The target is HyCI from Synergistota, the endopeptidase that helps mature hydrogenase 3. The binder is a 65-residue minibinder built from two helices. Every structure here is a computed model and every binding outcome a prediction, not a measurement.

Target sequence: MRHTVLWCVGNPLLQDDGAGPALFTILEGAAPEQLRVVNCETTPENFIAPLTRAIRNDSVHLLIVDAAEMGLPGGAVRRMRLDEFAGVAFGTHGIPLPMLLAPLLQELEVTVLGIQPARRGFGDSLSPEVSLAVDTLAPLLLEGRWNEVKAYQENCSPR

Starting binder: MIEEIRKRFKAFAKAFRKELLKLLREFGDAEDEEKIDQVFRLDRVFQKFKFEFLEELEELEEEEE

Co-folded model of the target and the binder:
């Protein structure tokens, strides 16, 4: 059976950039055994060693939840490849995730769930839009249904 | 015992972050970017310690419970 590791990425002191850590708080203690939820926050590099060990022992799928500037209404959630995320990521953390994960990609399937922020700035709470997105996403993840999240379309239709 | 230590540490960590947020708002209002950067550096240092400390408690818990 494949194990899923969920990296919750973001800065909980920057309002909607805290969506990942907020999701972690909802999932913590409720996740089934095949879903390991990790609160990376702004330092995902600290979790590379545990991830590398997990890959060695099992077939692993890495899910990443992070804020993404997709040009969508606040609270929109999209499923994307790591290379697509590179084009919409903001420097909300030090090392870009594609660079950080590059040594592992031969052995690791990666899916990113990007959440469009509605608000930015100092604060430890989410906008209503992003809060609703997190609350909606949580049960999907607990049930292994992340593939139902709408795919990101980098080359969007004419405006 | 270990569970109580974990609970007290998590409560401290939460309170510590609330104080950091107060400082971020104060320094943000003053447009003091250097101090804002210092607050985020402190937060990152503490989060690394928190991760390592909680891992150590988890290991000890597996040996006692």
């Amino acid at each position: 059976m494949r194990h899923t590791v969920l990296w919750c990425v973001g800065n909980p002191l920057l309002q909607d950039d805290g969506a990942g850590p907020a999701l972690f708080t909802i999932l913590e203690g409720a996740a089934p055994e095949q879903l390991r939820v990790v609160n990376c926050e702004t330092t995902p590099e600290n979790f590379i060693a545990p991830l590398t060990r997990a890959i060695r022992n099992d077939s692993v799928h890495l899910l990443i939840v992070d804020a993404a500037e997709m040009g969508l209404p606040g609270g929109a959630v999209r499923r994307m490849r790591l290379d697509e995320f590179a084009g919409v990521a903001f420097g909300t953390h030090g090392i870009p995730l594609p660079m950080l994960l590059a040594p592992l990609l031969q052995e690791l399937e990666v899916t990113v769930l990007g959440i469009q922020p509605a608000r930015r700035g100092f604060g430890d709470s989410l906008s209503p839009e992003v809060s609703l997105a997190v609350d909606t996403l949580a049960p999907l993840l607990l049930e292994g249904r992340w593939n139902e999240v709408k795919a990101y379309q980098e080359n969007c239709s004419p405006r | 015992m270990i569970e109580e230590i974990r609970k007290r540490f998590k409560a401290f960590a939460k309170a510590f972050r609330k104080e950091l947020l107060k400082l971020l708002r104060e320094f943000g209002d003053a447009e003091d970017e250097e101090k804002i950067d210092q607050v985020f550096r402190l937060d990152r240092v503490f989060q690394k310690f928190k991760f390592e400390f909680l891992e150590e408690l988890e290991e000890l818990e597996e040996e006692e419970e």

The site is made largely of target loops. Leu13, Leu14 and Phe122 form a hydrophobic patch, with Pro12 and Asp124 at its edges, and a polar stretch from Glu41 to Thr43 leads toward a helix carrying Asn46 and Phe47. Each candidate is made from, and compared with, the best design so far, called the parent.

## Candidate 1: R17E/I36L/R44E

Binder Arg17 lies against target Pro12 and Leu13 and forms a salt bridge with Glu41. Binder Ile36 rests on Phe122, and Arg44 on Thr43. Predicted target engagement falls sharply, and no reliable pose emerges. A glutamate facing Glu41 would trade attraction for repulsion, but any of the three mutations could contribute.

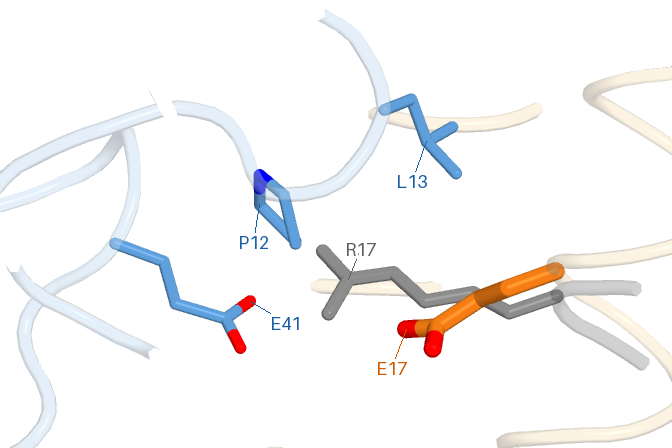
R17E beside Pro12, Leu13 and Glu41, with the old side chain in gray, the new one in orange and target residues in blue. Only one of the repeated predictions is pictured each time, with dashes for its possible hydrogen bonds; the text goes by what most predictions agree on, which may be fewer bonds.

## Candidate 2: R17K

This mutation replaces the same first-helix arginine, which touches Pro12, Leu13 and Glu41, with lysine. The modelled grip tightens greatly, and this becomes the parent.

Lys17 keeps the salt bridge and the Leu13 contact but leaves Pro12. Binder Leu20 now reaches Leu13, while binder Gln47 packs against Glu41 and hydrogen-bonds to the Thr42 backbone. The slimmer lysine probably supplies the charge while letting its neighbors settle closer.

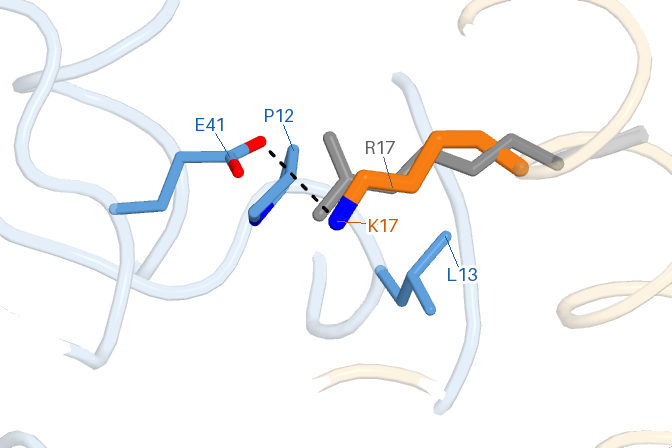
R17K with target Pro12, Leu13 and Glu41.

## Candidate 3: R25Y/K48R/E65Q

Binder Arg25 only grazes target Phe122 and Gly123, Lys48 grazes Asn46, and the terminal Glu65 makes no lasting contact. Predicted binding strength grows, and all three mutations are carried into the new parent.

Tyr25 lies against Phe122 and Arg48 hydrogen-bonds to Asn46, while Gln65 stays off the target. Aromatic packing and the longer reach of arginine are both plausible gains, though this candidate cannot separate them.

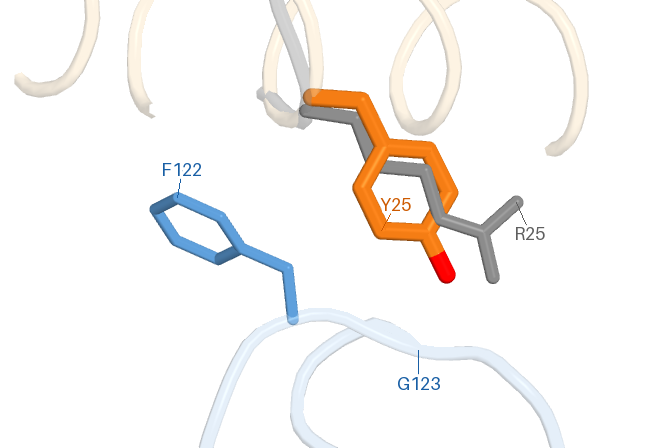
R25Y with target Phe122 and Gly123.

## Candidate 4: K17A/F40M/R48K

Binder Lys17 contacts Leu13 and Glu41, Phe40 covers Leu13, Leu14 and Phe122, and Arg48 bonds to Asn46. The predicted interaction suffers badly, with no dependable pose. Losing a charge, an aromatic ring and some reach together probably undermines several parts of the interface.

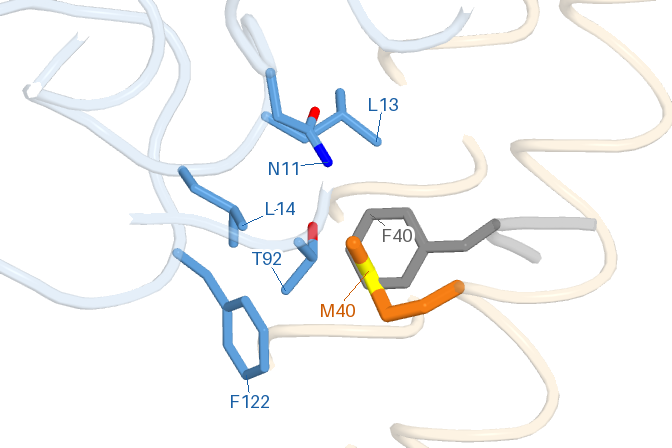
F40M among target Leu13, Leu14 and Phe122.

## Candidate 5: E58T

Binder Glu58, late in the second helix, forms a salt bridge with target Arg36. Predicted engagement is comparable to the parent's, and the parent stays. Thr58 makes no steady contact, so this peripheral bridge seems to add little, perhaps because water competes for both charges.

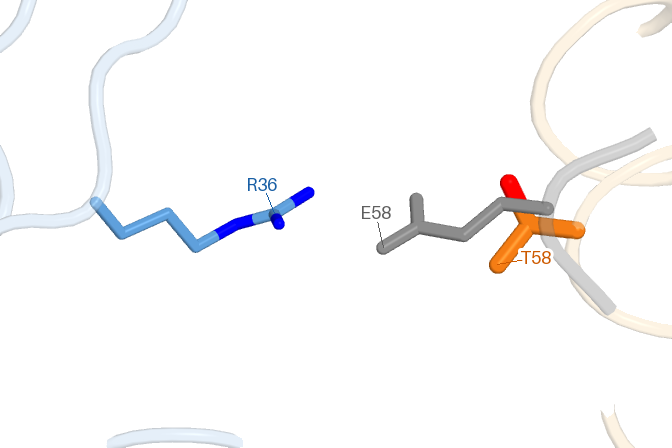
E58T with target Arg36.

## Candidate 6: D43N

Binder Asp43 just brushes target Leu13. With asparagine in its place, the modelled grip loosens.

Asn43 brushes Leu13 and Thr42, but the surroundings shift. Binder Phe40 leaves Leu13, Lys17 picks up Pro12, and Gln47 swaps its hydrogen bonds with Thr42 for bonding to Glu41. The aspartate may help position its neighbors despite hardly touching the target.

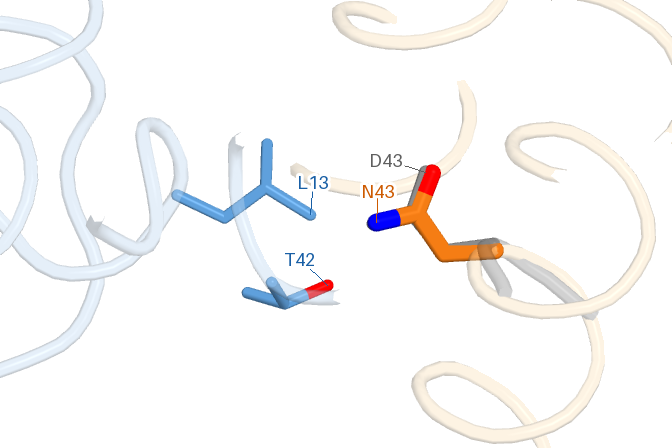
D43N with target Leu13 and Thr42.

## Candidate 7: K17Q

Here glutamine replaces the binder lysine that lies on Leu13 and pairs with Glu41. Computed binding strength shrinks.

Gln17 hydrogen-bonds to Glu41 but no longer packs on Leu13. Again Phe40 leaves Leu13 and Gln47 turns from Thr42 to Glu41. A neutral hydrogen bond appears to be an incomplete substitute for lysine's charge and hydrocarbon stem.

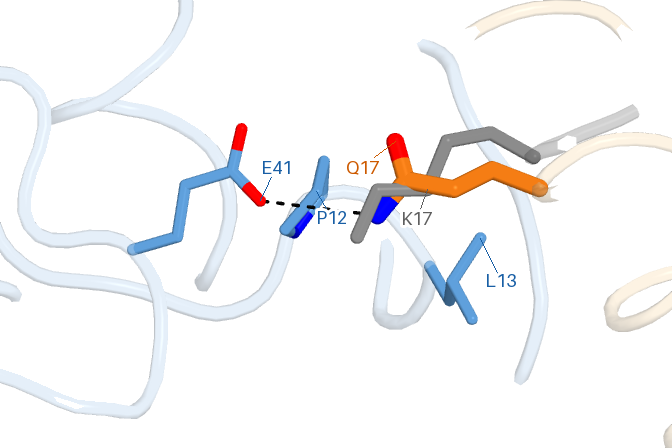
K17Q with target Pro12, Leu13 and Glu41.

## Candidate 8: Y25W

Binder Tyr25 rests against target Phe122. With tryptophan, the predicted interaction is essentially unaffected, and tyrosine is kept. Trp25 only skims Phe122 and Gly123, which suggests that this edge accepts a larger ring without rewarding it, and that close packing here is a minor contribution.

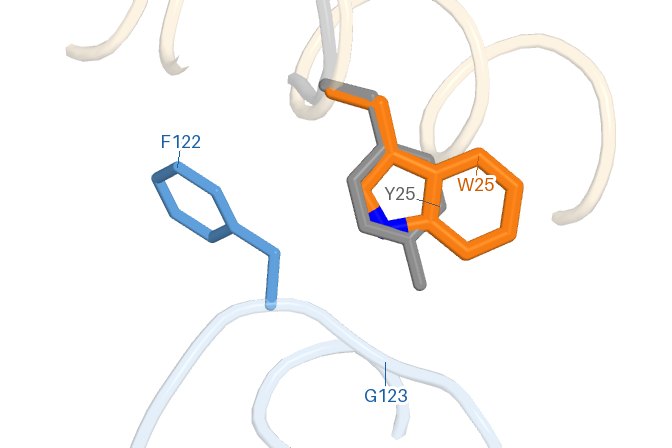
Y25W with target Phe122 and Gly123.

## Candidate 9: L21R

Binder Leu21 lies across target Phe122, Gly123 and Asp124. Arginine here reduces predicted engagement by a wide margin.

Arg21 gains a salt bridge with Asp124 and touches Leu13, but abandons Phe122 and Gly123. Binder Leu20 loses Leu13, and Asp43 comes close to the like-charged Glu41. The new ion pair apparently cannot repay the lost hydrophobic fit.

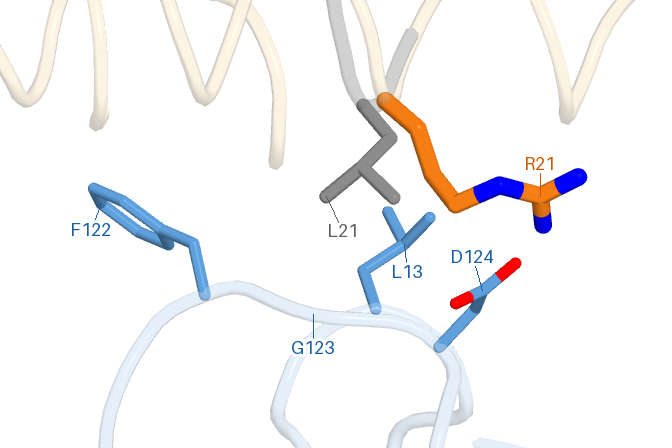
L21R with target Leu13, Phe122, Gly123 and Asp124.

## Candidate 10: L24Y

Binder Leu24 sits against both Leu13 and Phe122 of the target. The modelled grip loosens drastically, leaving no trustworthy pose. Tyrosine is probably too large for this space, and its hydroxyl would be poorly served among hydrophobic side chains.

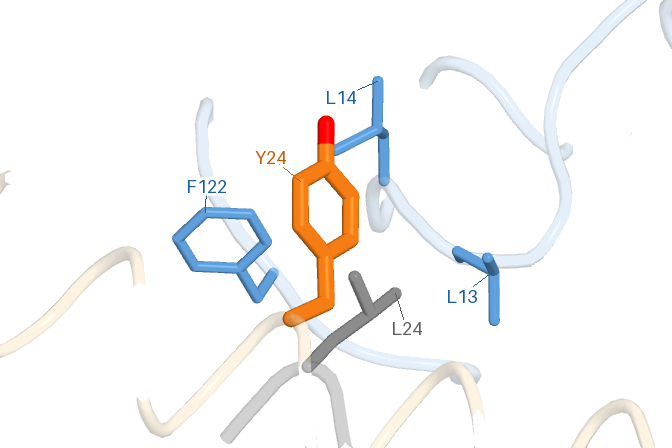
L24Y with target Leu13, Leu14 and Phe122.

## Candidate 11: D43W

Tryptophan replaces binder Asp43, which has only a glancing contact with Leu13. Predicted binding strength shrinks severely.

Trp43 packs against Pro12, Leu13 and Thr42 and hydrogen-bonds to Thr42, while Gln47 gains a bond to Glu41. However, the Lys17 salt bridge disappears, Leu20 leaves Leu13 and Arg44 leaves Thr43. The bulky ring seems to win its contacts by displacing more valuable ones.

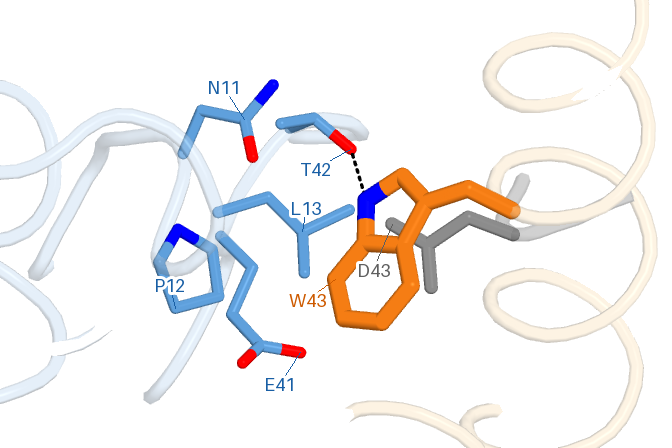
D43W with target Pro12, Leu13, Glu41 and Thr42.

## Candidate 12: I2V/K17R/R48K

Binder Ile2 has no steady target contact, Lys17 engages Leu13 and Glu41, and Arg48 bonds to Asn46. The computed interaction suffers heavily.

Val2 remains uninvolved and Lys48 only grazes Asn46. Arg17 keeps the salt bridge and regains Pro12, but Leu20 loses Leu13 and Gln47 loses the Thr43 backbone. Candidate 2 makes Arg17 the leading suspect, though Lys48 may add to the cost.

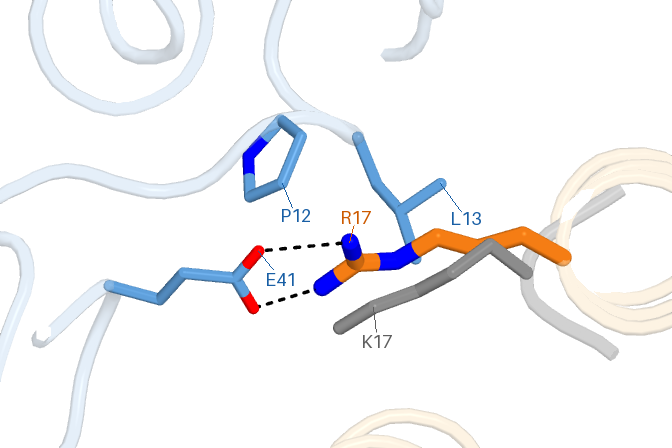
K17R with target Pro12, Leu13 and Glu41.

## Candidate 13: Q47V/K50H/E55A

Binder Gln47 packs on Glu41 and Thr43 and hydrogen-bonds to the side chains and backbone of Thr42 and Thr43. Lys50 pairs with target Glu41, and Glu55 with target Arg53. Predicted engagement is far below the parent's, and the model finds no convincing pose.

Valine cannot reproduce those side-chain hydrogen bonds, histidine is mostly neutral and alanine is uncharged. Much of the second helix's polar attachment presumably goes at once.

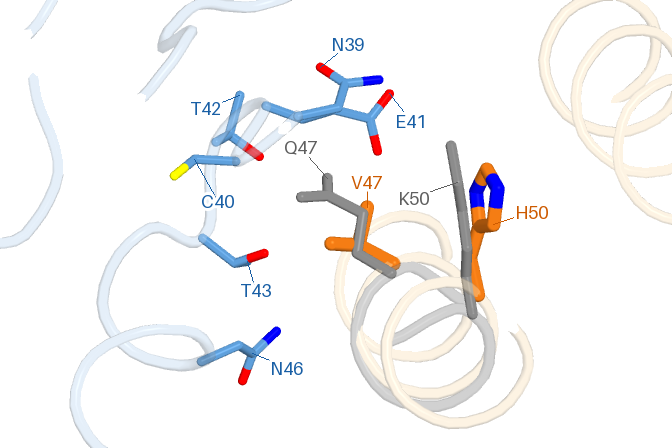
Q47V and K50H laid onto the parent's pose, with target Glu41, Thr42 and Thr43.

## Candidate 14: K17R/Y25Q/V45A

Binder Lys17 meets Leu13 and Glu41, Tyr25 meets Phe122, and Val45 has no lasting target contact. The modelled grip loosens greatly.

Arg17 adds Pro12, Gln25 merely brushes Phe122, and Ala45 stays clear. Leu20 comes off Leu13, Gln47 stops packing on Glu41, and binder Lys10 loses its salt bridge with target Glu28. This partly reverses the gains of candidate 2, again implicating arginine without isolating it.

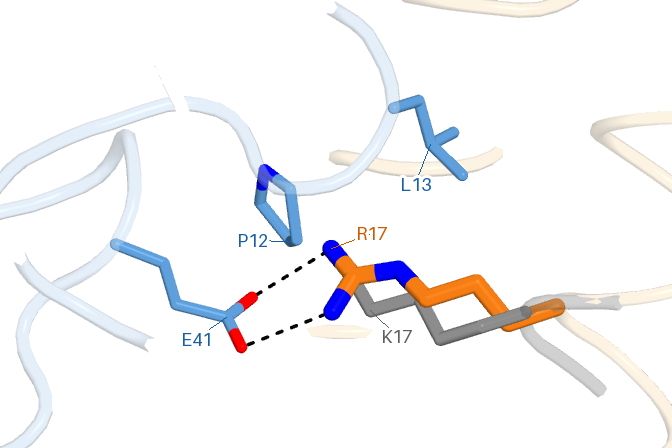
K17R with target Pro12, Leu13 and Glu41.

## Candidate 15: K17R/Y25I/R48K

The mutated binder residues are Lys17, on Leu13 and Glu41, Tyr25, on Phe122, and Arg48, bonded to Asn46. Predicted binding strength shrinks markedly.

Arg17 again adds Pro12, Ile25 hardly reaches Phe122, and Lys48 loses steady contact. Leu20, Gln47 and Lys10 give up the same contacts as in candidate 14, suggesting a shared cause in Arg17 or the missing tyrosine.

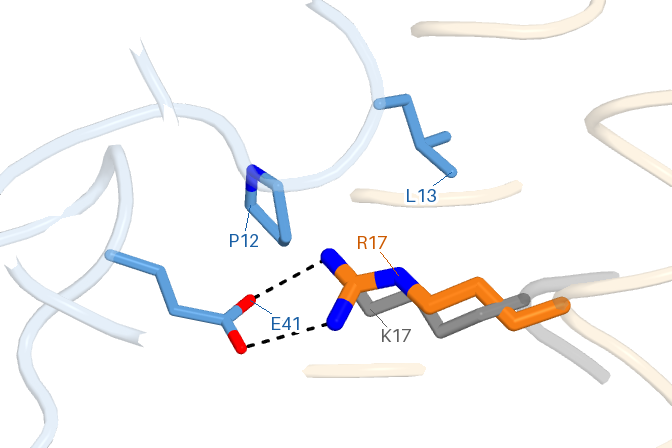
K17R with target Pro12, Leu13 and Glu41.

## Candidate 16: L21I/I36M/Q47E

Binder Leu21 spans Phe122 to Asp124, Ile36 touches Phe122, and Gln47 bonds to Thr42 and Thr43 beside Glu41. The predicted interaction suffers greatly, and no pose is well supported. Glu47 would lose the amide's hydrogen-bond donor and bring negative charge next to Glu41, although the reshaped hydrophobic side chains may also matter.

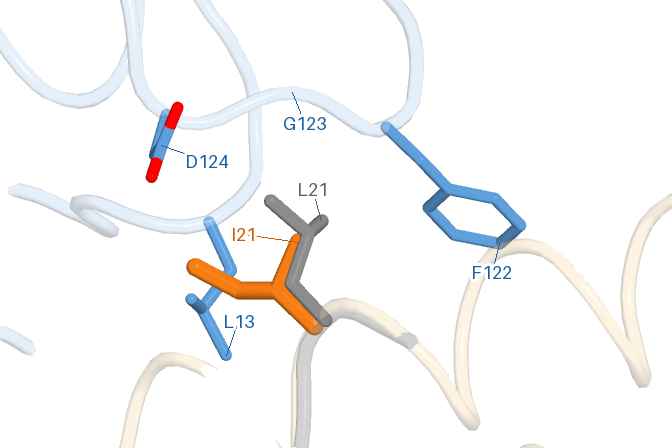
L21I laid onto the parent's pose, with target Leu13, Phe122, Gly123 and Asp124.

## Candidate 17: K17R/R48P/E58P

Binder Lys17 contacts Leu13 and Glu41, while Arg48 and Glu58 in the second helix engage target Asn46 and Arg36. Predicted engagement drops steeply.

The binder shifts position. Arg17 keeps the lysine's partners, Pro48 lands on Asn39 and Glu41, and Pro58 has no steady contact. Binder Phe49 meets target Phe47, but Leu20 and Gln47 lose contacts, and Asp43 moves onto Leu13, near the like-charged Glu41. The prolines probably distort the helix, on top of any cost from arginine.

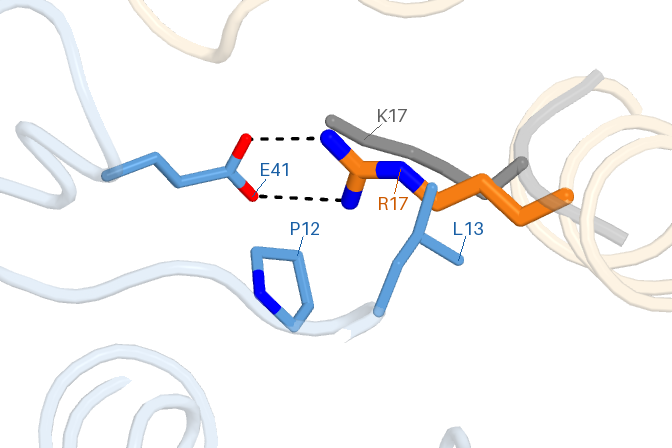
K17R with target Pro12, Leu13 and Glu41.

## Candidate 18: K17V

Valine replaces binder Lys17, the partner of Leu13 and Glu41. The modelled grip loosens substantially.

Val17 still touches Leu13 but cannot pair with Glu41. Gln47 turns to bond with Glu41, giving up Thr42 and the Thr43 backbone, and a new bridge between binder Arg44 and target Glu45 does not compensate. As with Gln17, removing the charge seems to draw Gln47 away from the threonines.

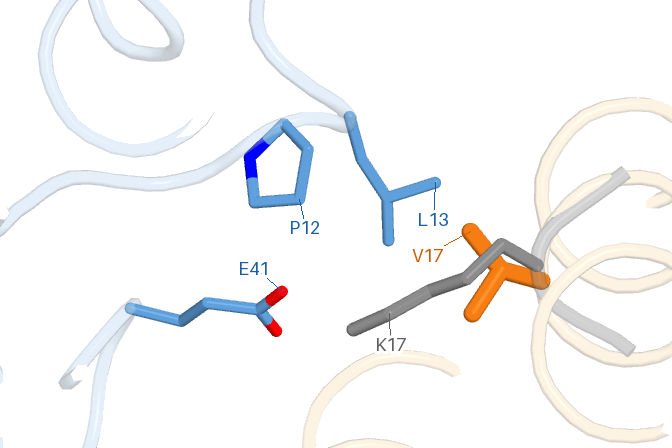
K17V with target Pro12, Leu13 and Glu41.

## What the target wants

The best design is candidate 3, carrying R17K/R25Y/K48R/E65Q. Its interface is modelled with confidence, and it is predicted to bind far better than the starting binder.

Final binder: MIEEIRKRFKAFAKAFKKELLKLLYEFGDAEDEEKIDQVFRLDRVFQRFKFEFLEELEELEEEEQ

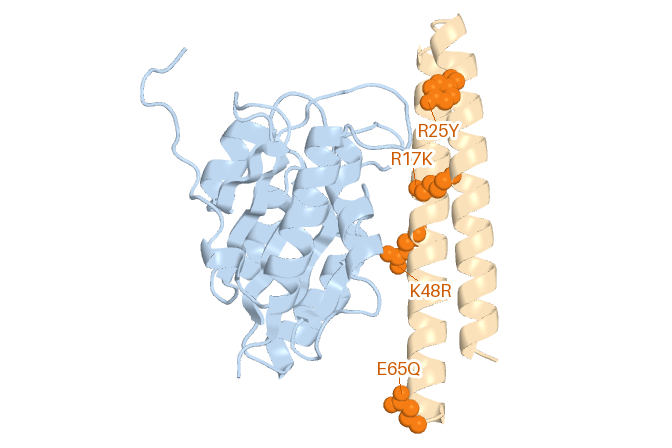
The final complex, with the target in pale blue, the binder in pale orange and side chains that differ from the start as orange spheres.

The predictions favor a close hydrophobic fit over target Leu13, Leu14 and Phe122, supplied by binder Leu20, Leu21, Leu24, Ile36 and Phe40. Leucine suits positions 21 and 24, where arginine and tyrosine, respectively, are very costly. At the edge, position 25 accepts either tyrosine or tryptophan.

Facing target Glu41, they favor lysine at binder position 17, which combines positive charge with a slim stem and outperforms arginine, glutamine and valine. Binder Gln47 bonds to Thr42 and Thr43, flanked by Lys50 on Glu41 and Arg48 on Asn46, although these three are only ever mutated in combinations. Position 43 does best as aspartate, while the outlying salt bridge from Glu58 appears dispensable.

The models argue against bulk at positions 24 and 43, and more tentatively against new acidic residues facing Glu41 and prolines in the second helix. An added contact is not expected to help if it disturbs the packing on Leu13 and Phe122 or the polar network from Glu41 to Thr43.